Mutations in an antibody Fv against a Bacteroidota protein

The target was the Regulator of ribonuclease activity B domain-containing protein from Bacteroidota: MQTDLTQLKSIFIKMNEDGFDTKSSLKWSFYFIDTRKDKLELLFRELKDYNYVIEKFDFNKDDEWVLQVSKIDSLTPEKLHKRNIAFNELADFYDAKLYDGWDVEKL

The starting Fv, with heavy (H:) and light (L:) chains each numbered sequentially, was: VH: QVQLVQSGAEVKKPGASVKVSCKASGYTSEIGLIHWVRQAPGQGLEWMGRILADEGGIKYAPRLQDRVTMTRDTSTSTVYMELSSLRSEDTAVYYCARFLQKSGMAYWGQGTTVTVSS VL: DVVMTQSPLSLPVTLGQPASISCKSSQSFGSEGQLAFIHWFQQRPGQSPRRLIYKLSKLSSGVPDRFSGSGSGTDFTLKISRVEAEDVGVYYCMQSLYIASTFGQGTRLEIK

Folding the sequences together gives this model.
Amino acid sequence: MQTDLTQLKSIFIKMNEDGFDTKSSLKWSFYFIDTRKDKLELLFRELKDYNYVIEKFDFNKDDEWVLQVSKIDSLTPEKLHKRNIAFNELADFYDAKLYDGWDVEKL
Amino acid sequence: QVQLVQSGAEVKKPGASVKVSCKASGYTSEIGLIHWVRQAPGQGLEWMGRILADEGGIKYAPRLQDRVTMTRDTSTSTVYMELSSLRSEDTAVYYCARFLQKSGMAYWGQGTTVTVSS
Amino acid sequence: DVVMTQSPLSLPVTLGQPASISCKSSQSFGSEGQLAFIHWFQQRPGQSPRRLIYKLSKLSSGVPDRFSGSGSGTDFTLKISRVEAEDVGVYYCMQSLYIASTFGQGTRLEIK
Repeated sequence: MQTDLTQLKSIFIKMNEDGFDTKSSLKWSFYFIDTRKDKLELLFRELKDYNYVIEKFDFNKDDEWVLQVSKIDSLTPEKLHKRNIAFNELADFYDAKLYDGWDVEKL
Repeated sequence: QVQLVQSGAEVKKPGASVKVSCKASGYTSEIGLIHWVRQAPGQGLEWMGRILADEGGIKYAPRLQDRVTMTRDTSTSTVYMELSSLRSEDTAVYYCARFLQKSGMAYWGQGTTVTVSS
Repeated sequence: DVVMTQSPLSLPVTLGQPASISCKSSQSFGSEGQLAFIHWFQQRPGQSPRRLIYKLSKLSSGVPDRFSGSGSGTDFTLKISRVEAEDVGVYYCMQSLYIASTFGQGTRLEIK
């Protein structure tokens, strides 16, 4: 389950205190997990059309595939909250085990 | 309980456009991945496309892609389907729908009748 | 587009008897992961459609267990073990793996 909007607002405050300019473009990553690679490949095929790129796509020691995609974006807590809800629905559509969350890095 | 509520019936002339809305109501205001499906009188179901209720995730049926546009208003948790250059064969009931695979729940809007007549 | 071809298109059935509806796709669903994208819908007279079966064989909420779905490759089947009066309507298979998602033409089930 994804962090609620109140928690996201607090996280953004902390990010700004730590030197992220959350009002600028940053590199945002999003993580999807399933036991089958082919379901995640279908999911990425859709995200590729919206300018996401693969950062990492590996089989982990827990017998699961982890797809990390990224995009340069300018997100607010409200936009990220809606993105998290949408990506949970996208994972459901492709029958993936879960959308595992996000992280961010400076450009 | 989540319900999908669609805009009301429309009568249009050939060559016009129609814009149908679909909004989630119930205990959550967030609308997820919405499919649009239409059904002409006495005919079967035709998938028109789907839209993720945030950035990305728009897919159109290739047969309609030149005439259909799906959009969202994030402030109202509403999605829209607009069909342009209407023809008499576009007369149909237009449904929005949300299909959940993990829970097995499926939700349909009440349908919007669009009549295209000269 | 992937064409989903249903047979029969009209299916008169005696109450209490079994019914079987075939759906054939123009593209293969060759892996078990791909079969998760085969679904069945029911539309009773005068009503919106509802999803009956999802992920090939899973019953949607509120669907009685006399309905079952099965298949592989290009051949999929919906079965009703004992037809009841409330089963009258049109049944559609659907695939959601390939774009566009596509429905079969429908099978009208009627009581003899």

Every structure and binding outcome here was predicted by a model rather than measured.

We begin with H:p.Arg50Pro, in CDR-H2. With proline present, the binder's hold on the target was predicted to loosen greatly. The arginine had formed a salt bridge with target Glu46, rested against Phe93 and hydrogen-bonded to Tyr94. The variant could not be placed reliably, but proline presumably forfeited these contacts and may have strained the backbone. The starting design remained the running best.

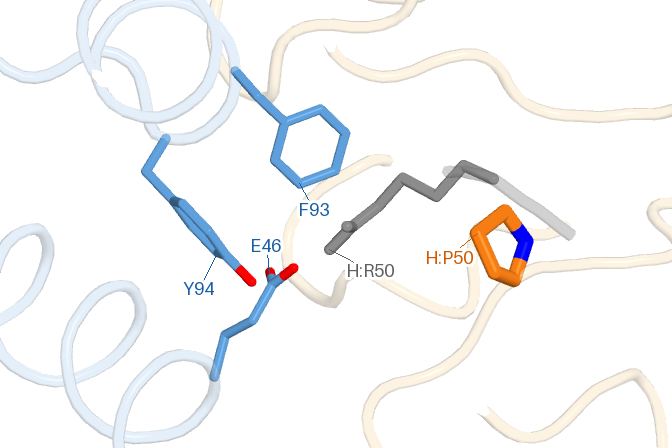
H:p.Arg50Pro is overlaid on the earlier pose, with the old side chain gray, the new one orange, and target Glu46, Phe93 and Tyr94 blue. Throughout, dashed lines are the polar contacts of just the one model drawn; the text goes by what most predictions agree on, which may be fewer bonds.

Engineered into CDR-H3, H:p.Leu100Asn preserved predicted binding and was not kept. Leucine had only grazed target Glu89 and Asp92, and asparagine grazed just Asp92, so there was probably little to lose.

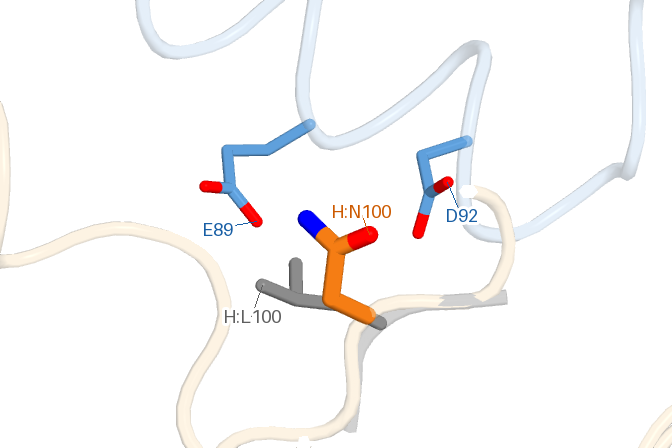
H:p.Leu100Asn is shown with target Glu89 and Asp92.

The H:p.Leu100Tyr variant, modelled with the target, was seemingly a stronger binder and became the running best. Tyrosine merely brushed target Asp92, which did not explain the gain. Contacts shifted elsewhere, with H:Ala53 settling against target Ile85 and Ala86 while H:Glu30 left Ile85, so the effect may have been indirect.

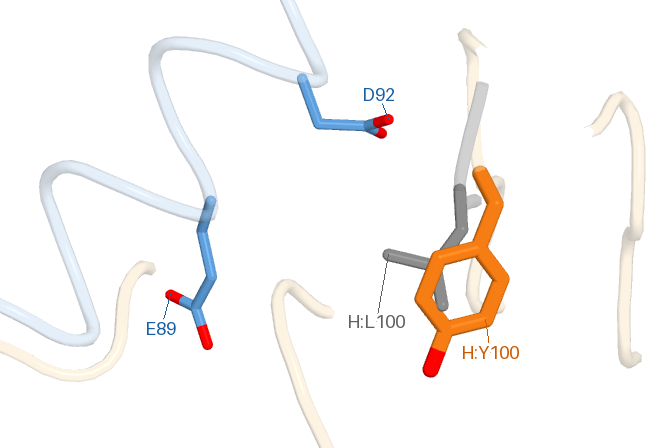
H:p.Leu100Tyr is shown with target Glu89 and Asp92.

Next came H:p.Gly57Trp, in CDR-H2. With tryptophan present, the hold was predicted to tighten greatly, and the mutation was carried forward. Glycine had scarcely reached target Tyr50, whereas tryptophan lay against Glu46, Leu47, Tyr50, Tyr52, Phe87 and Leu90. Its broad ring probably buried a largely hydrophobic patch that glycine, lacking a side chain, had left uncovered.

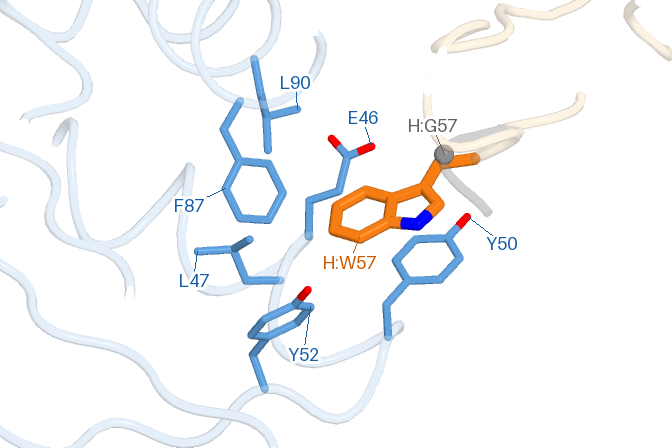
H:p.Gly57Trp appears among target Glu46, Leu47, Tyr50, Tyr52, Phe87 and Leu90.

Introduced into the running best, H:p.Leu33Glu sharply weakened predicted binding and was dropped. Both side chains at this CDR-H1 position met target Phe93, and glutamate added a backbone hydrogen bond to Glu89. However, it also brought a negative charge close to target Glu89 and Asp92, and repulsion likely outweighed that bond.

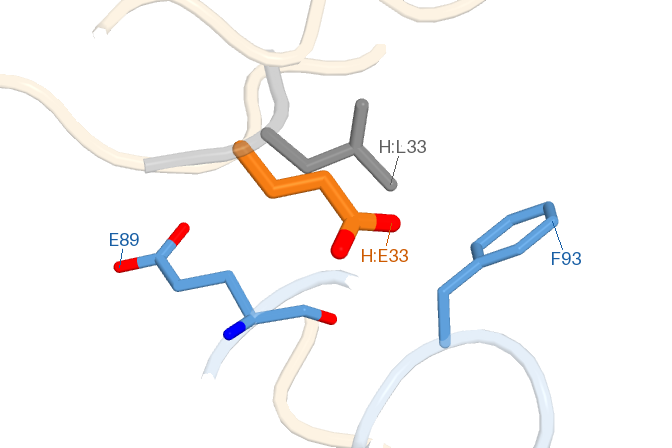
H:p.Leu33Glu is shown with target Glu89 and Phe93.

The modelled H:p.Lys59Val variant seemed no different as a binder and was set aside. This CDR-H2 lysine had leaned on target Glu46 and paired with Asp49, while valine hardly reached Glu46. The salt bridge apparently contributed little, as often happens when water competes for the charges.

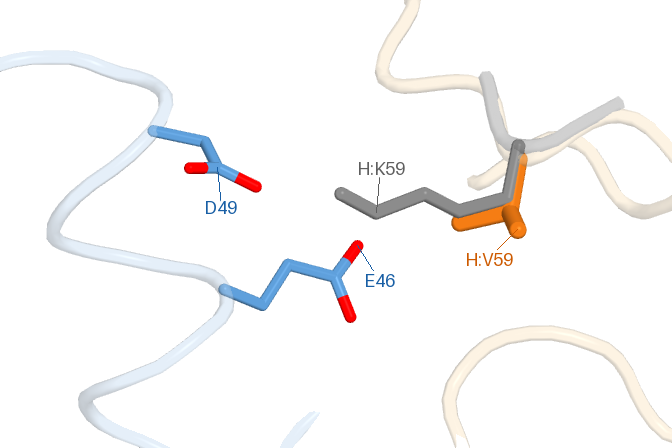
H:p.Lys59Val is shown with target Glu46 and Asp49.

The following step combined H:p.Ile58Phe in CDR-H2 with L:p.Gly33Arg and L:p.Phe37Met in CDR-L1. With all three present, the hold was predicted to loosen, and none was kept. H:Phe58 retained the backbone hydrogen bond to target Tyr50. L:Arg33 pressed against target Asp38, where glycine had skimmed Arg36, Asp38 and Lys39, and L:Met37 kept target Tyr94 but lost Leu42. Arginine may have been ill suited to its two positive neighbours, although no single mutation could be blamed.

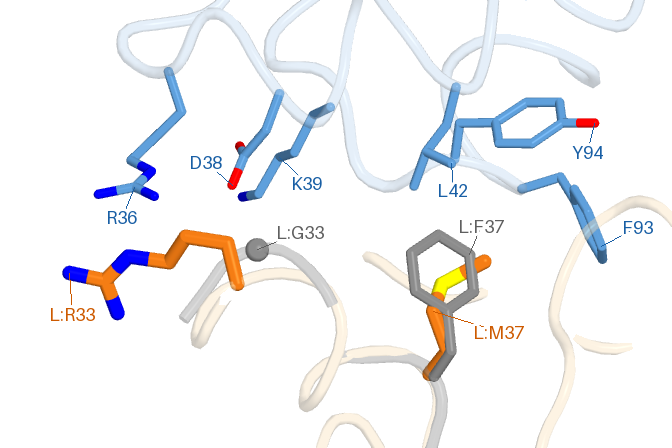
L:p.Phe37Met and L:p.Gly33Arg appear with target Arg36, Asp38, Lys39, Leu42, Phe93 and Tyr94.

Engineered into CDR-H1, H:p.His35Ser left predicted binding about the same and was not adopted. Histidine had touched target Phe93, and the smaller serine made no lasting contact. H:Leu33 and H:Arg50 perhaps covered that ring well enough.

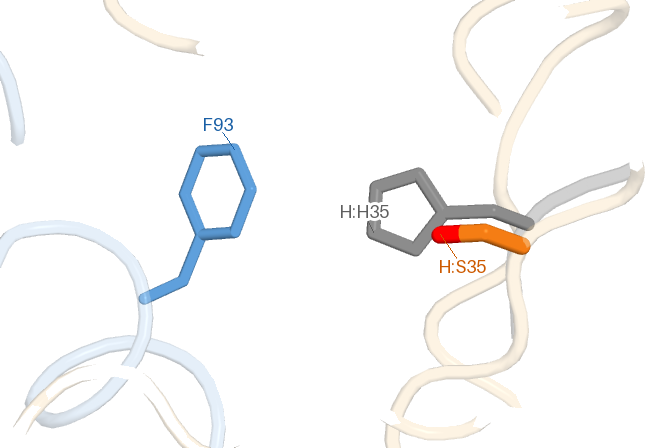
H:p.His35Ser is shown with target Phe93.

The H:p.Glu55Met variant, modelled in the complex, seemed to bind much as before, so the running best stood. In CDR-H2, methionine gave up glutamate's salt bridge to target Arg83 but still lay against Arg83 and Ala86. The charge therefore looked dispensable.

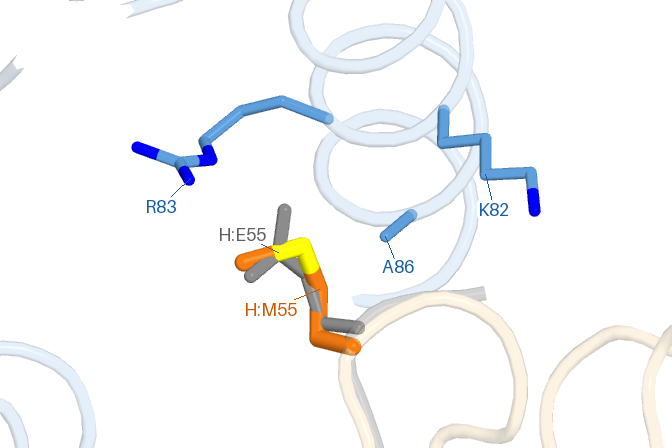
H:p.Glu55Met appears beside target Lys82, Arg83 and Ala86.

Another step joined H:p.Asp54Glu, H:p.Gln101Leu and L:p.Gly33Thr. Provided all three were present, the hold was expected to tighten, and this became the running best. In CDR-H2, H:Glu54 kept aspartate's contacts with target Lys82 and Ile85. In CDR-H3, H:Leu101 retained the packing and backbone hydrogen bond at target Asp92 while trading Phe93 for Asp95. L:Thr33 replaced glycine's faint contacts with hydrogen bonds to target Arg36 and Asp38 and packing against Asp38 and Lys39. A small polar side chain plausibly suited that charged patch, but the credit belonged to the three together.

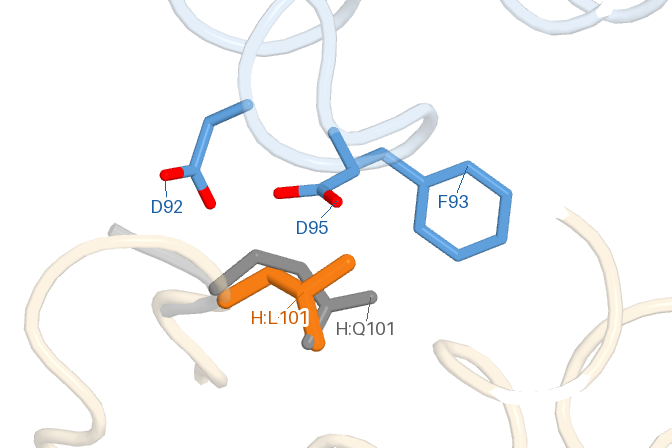
H:p.Gln101Leu appears beside target Asp92, Phe93 and Asp95.

Built into this running best, L:p.Phe37Tyr preserved predicted binding and was not retained. Phenylalanine had rested on target Leu42 and Tyr94, whereas tyrosine hydrogen-bonded to the backbone of Phe93. Either the exchange was even, or neither interaction mattered much.

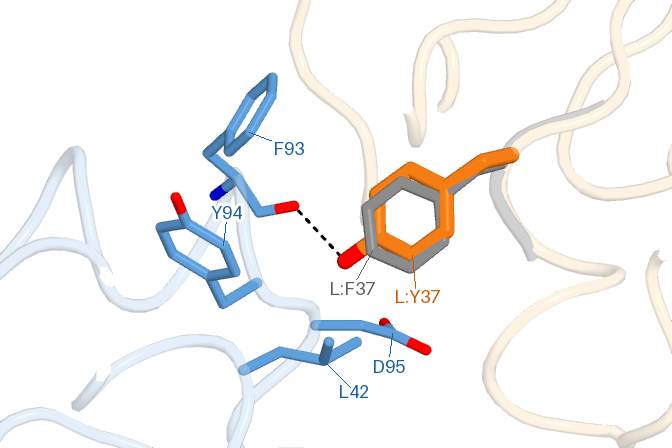
L:p.Phe37Tyr is shown with target Leu42, Phe93, Tyr94 and Asp95.

The modelled L:p.Thr33Val variant was seemingly neither stronger nor weaker, so threonine stayed. Valine, similar in shape but without the hydroxyl, lost the hydrogen bonds to target Arg36 and Asp38 yet fitted against both residues and Lys39. This suggested that packing could serve about as well.

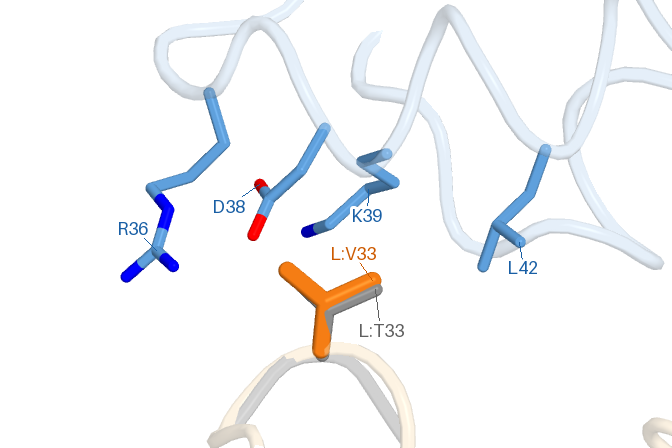
L:p.Thr33Val is shown with target Arg36, Asp38, Lys39 and Leu42.

With H:p.Glu55Phe present, the hold was predicted to loosen, and glutamate stayed. Phenylalanine kept the packing against target Arg83 and Ala86 and reached Phe87, but lost the Arg83 salt bridge. The backbone hydrogen bond from H:Leu33 to target Glu89 also disappeared. Since methionine had shed the same salt bridge harmlessly, the bulky, rigid ring was the likelier problem.

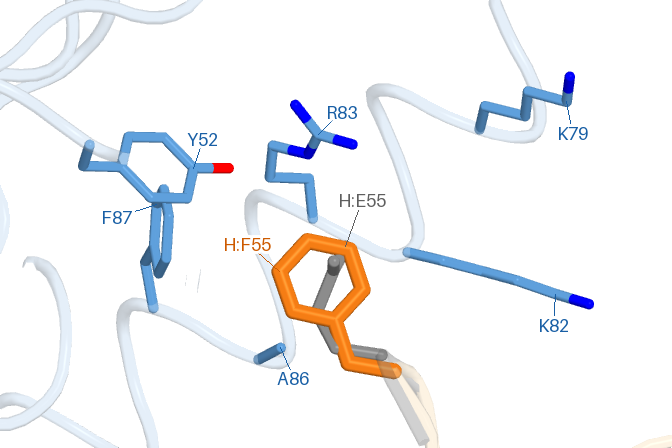
H:p.Glu55Phe appears among target Tyr52, Lys79, Lys82, Arg83, Ala86 and Phe87.

Engineered into CDR-H3, H:p.Arg98His left computed binding essentially unchanged and was not carried forward. Arginine's salt bridge to target Glu89 became a hydrogen bond from histidine, apparently an adequate polar substitute.

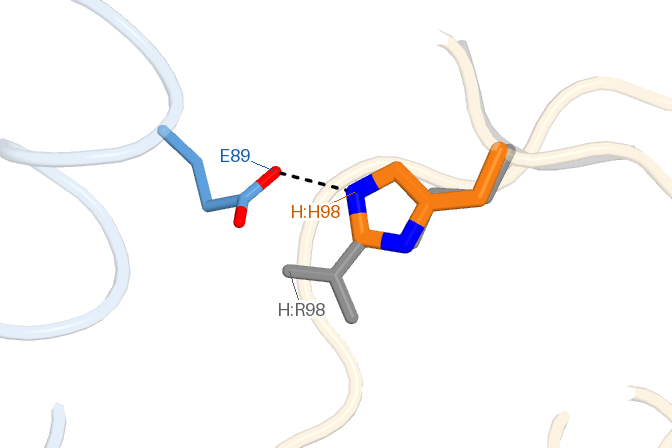
H:p.Arg98His is shown with target Glu89.

The L:p.Phe37Ser variant, modelled with the target, seemed an equivalent binder, and the running best stood. Serine gave up target Leu42 and Tyr94 without finding another steady partner, and H:Leu33 again lost its backbone bond to target Glu89. Neither the ring nor that bond appeared essential.

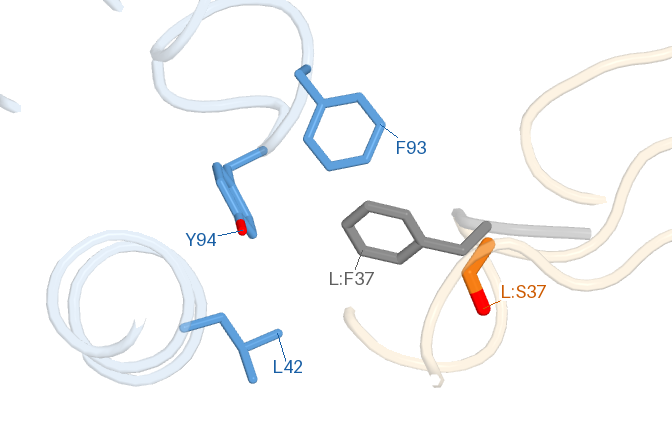
L:p.Phe37Ser appears beside target Leu42, Phe93 and Tyr94.

The best design overall carried H:p.Asp54Glu, H:p.Gly57Trp, H:p.Leu100Tyr, H:p.Gln101Leu and L:p.Gly33Thr. Its interface was modelled with confidence, and it was predicted to bind far better than the start.

Its sequence was: VH: QVQLVQSGAEVKKPGASVKVSCKASGYTSEIGLIHWVRQAPGQGLEWMGRILAEEGWIKYAPRLQDRVTMTRDTSTSTVYMELSSLRSEDTAVYYCARFYLKSGMAYWGQGTTVTVSS VL: DVVMTQSPLSLPVTLGQPASISCKSSQSFGSETQLAFIHWFQQRPGQSPRRLIYKLSKLSSGVPDRFSGSGSGTDFTLKISRVEAEDVGVYYCMQSLYIASTFGQGTRLEIK

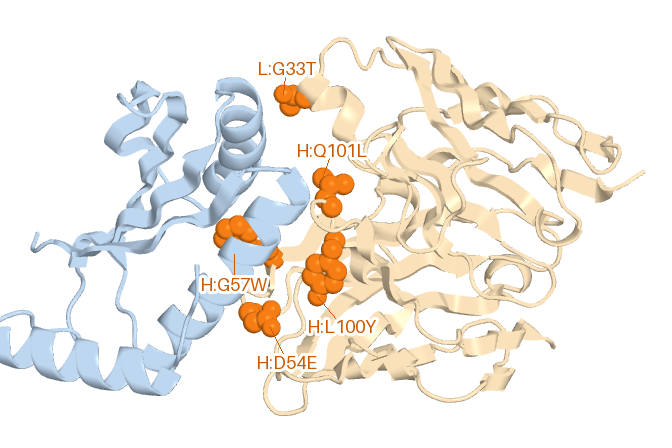
The final complex shows the target in pale blue, the binder in pale orange, and side chains that differ from the start as orange spheres.

So what did this target want from a binder? Above all, the predictions favored a large aromatic at H:57, covering the patch around target Leu47, Tyr50, Tyr52 and Phe87. They also favored keeping arginine at H:50, against target Glu46 and Phe93, and an uncharged, hydrophobic residue at H:33, beside Phe93, although each was compared with only one alternative. Tyrosine was preferred at H:100 for unclear reasons, and H:Glu54, H:Leu101 and L:Thr33 were favored as a set, with valine serving equally at L:33.

The predictions tolerated the single mutations tried at H:35, H:59, H:98 and L:37, so a visible contact was not always an important one. They disfavored proline at H:50, a negative charge at H:33 near target Glu89 and Asp92, phenylalanine at H:55, and the combination of H:Phe58, L:Arg33 and L:Met37.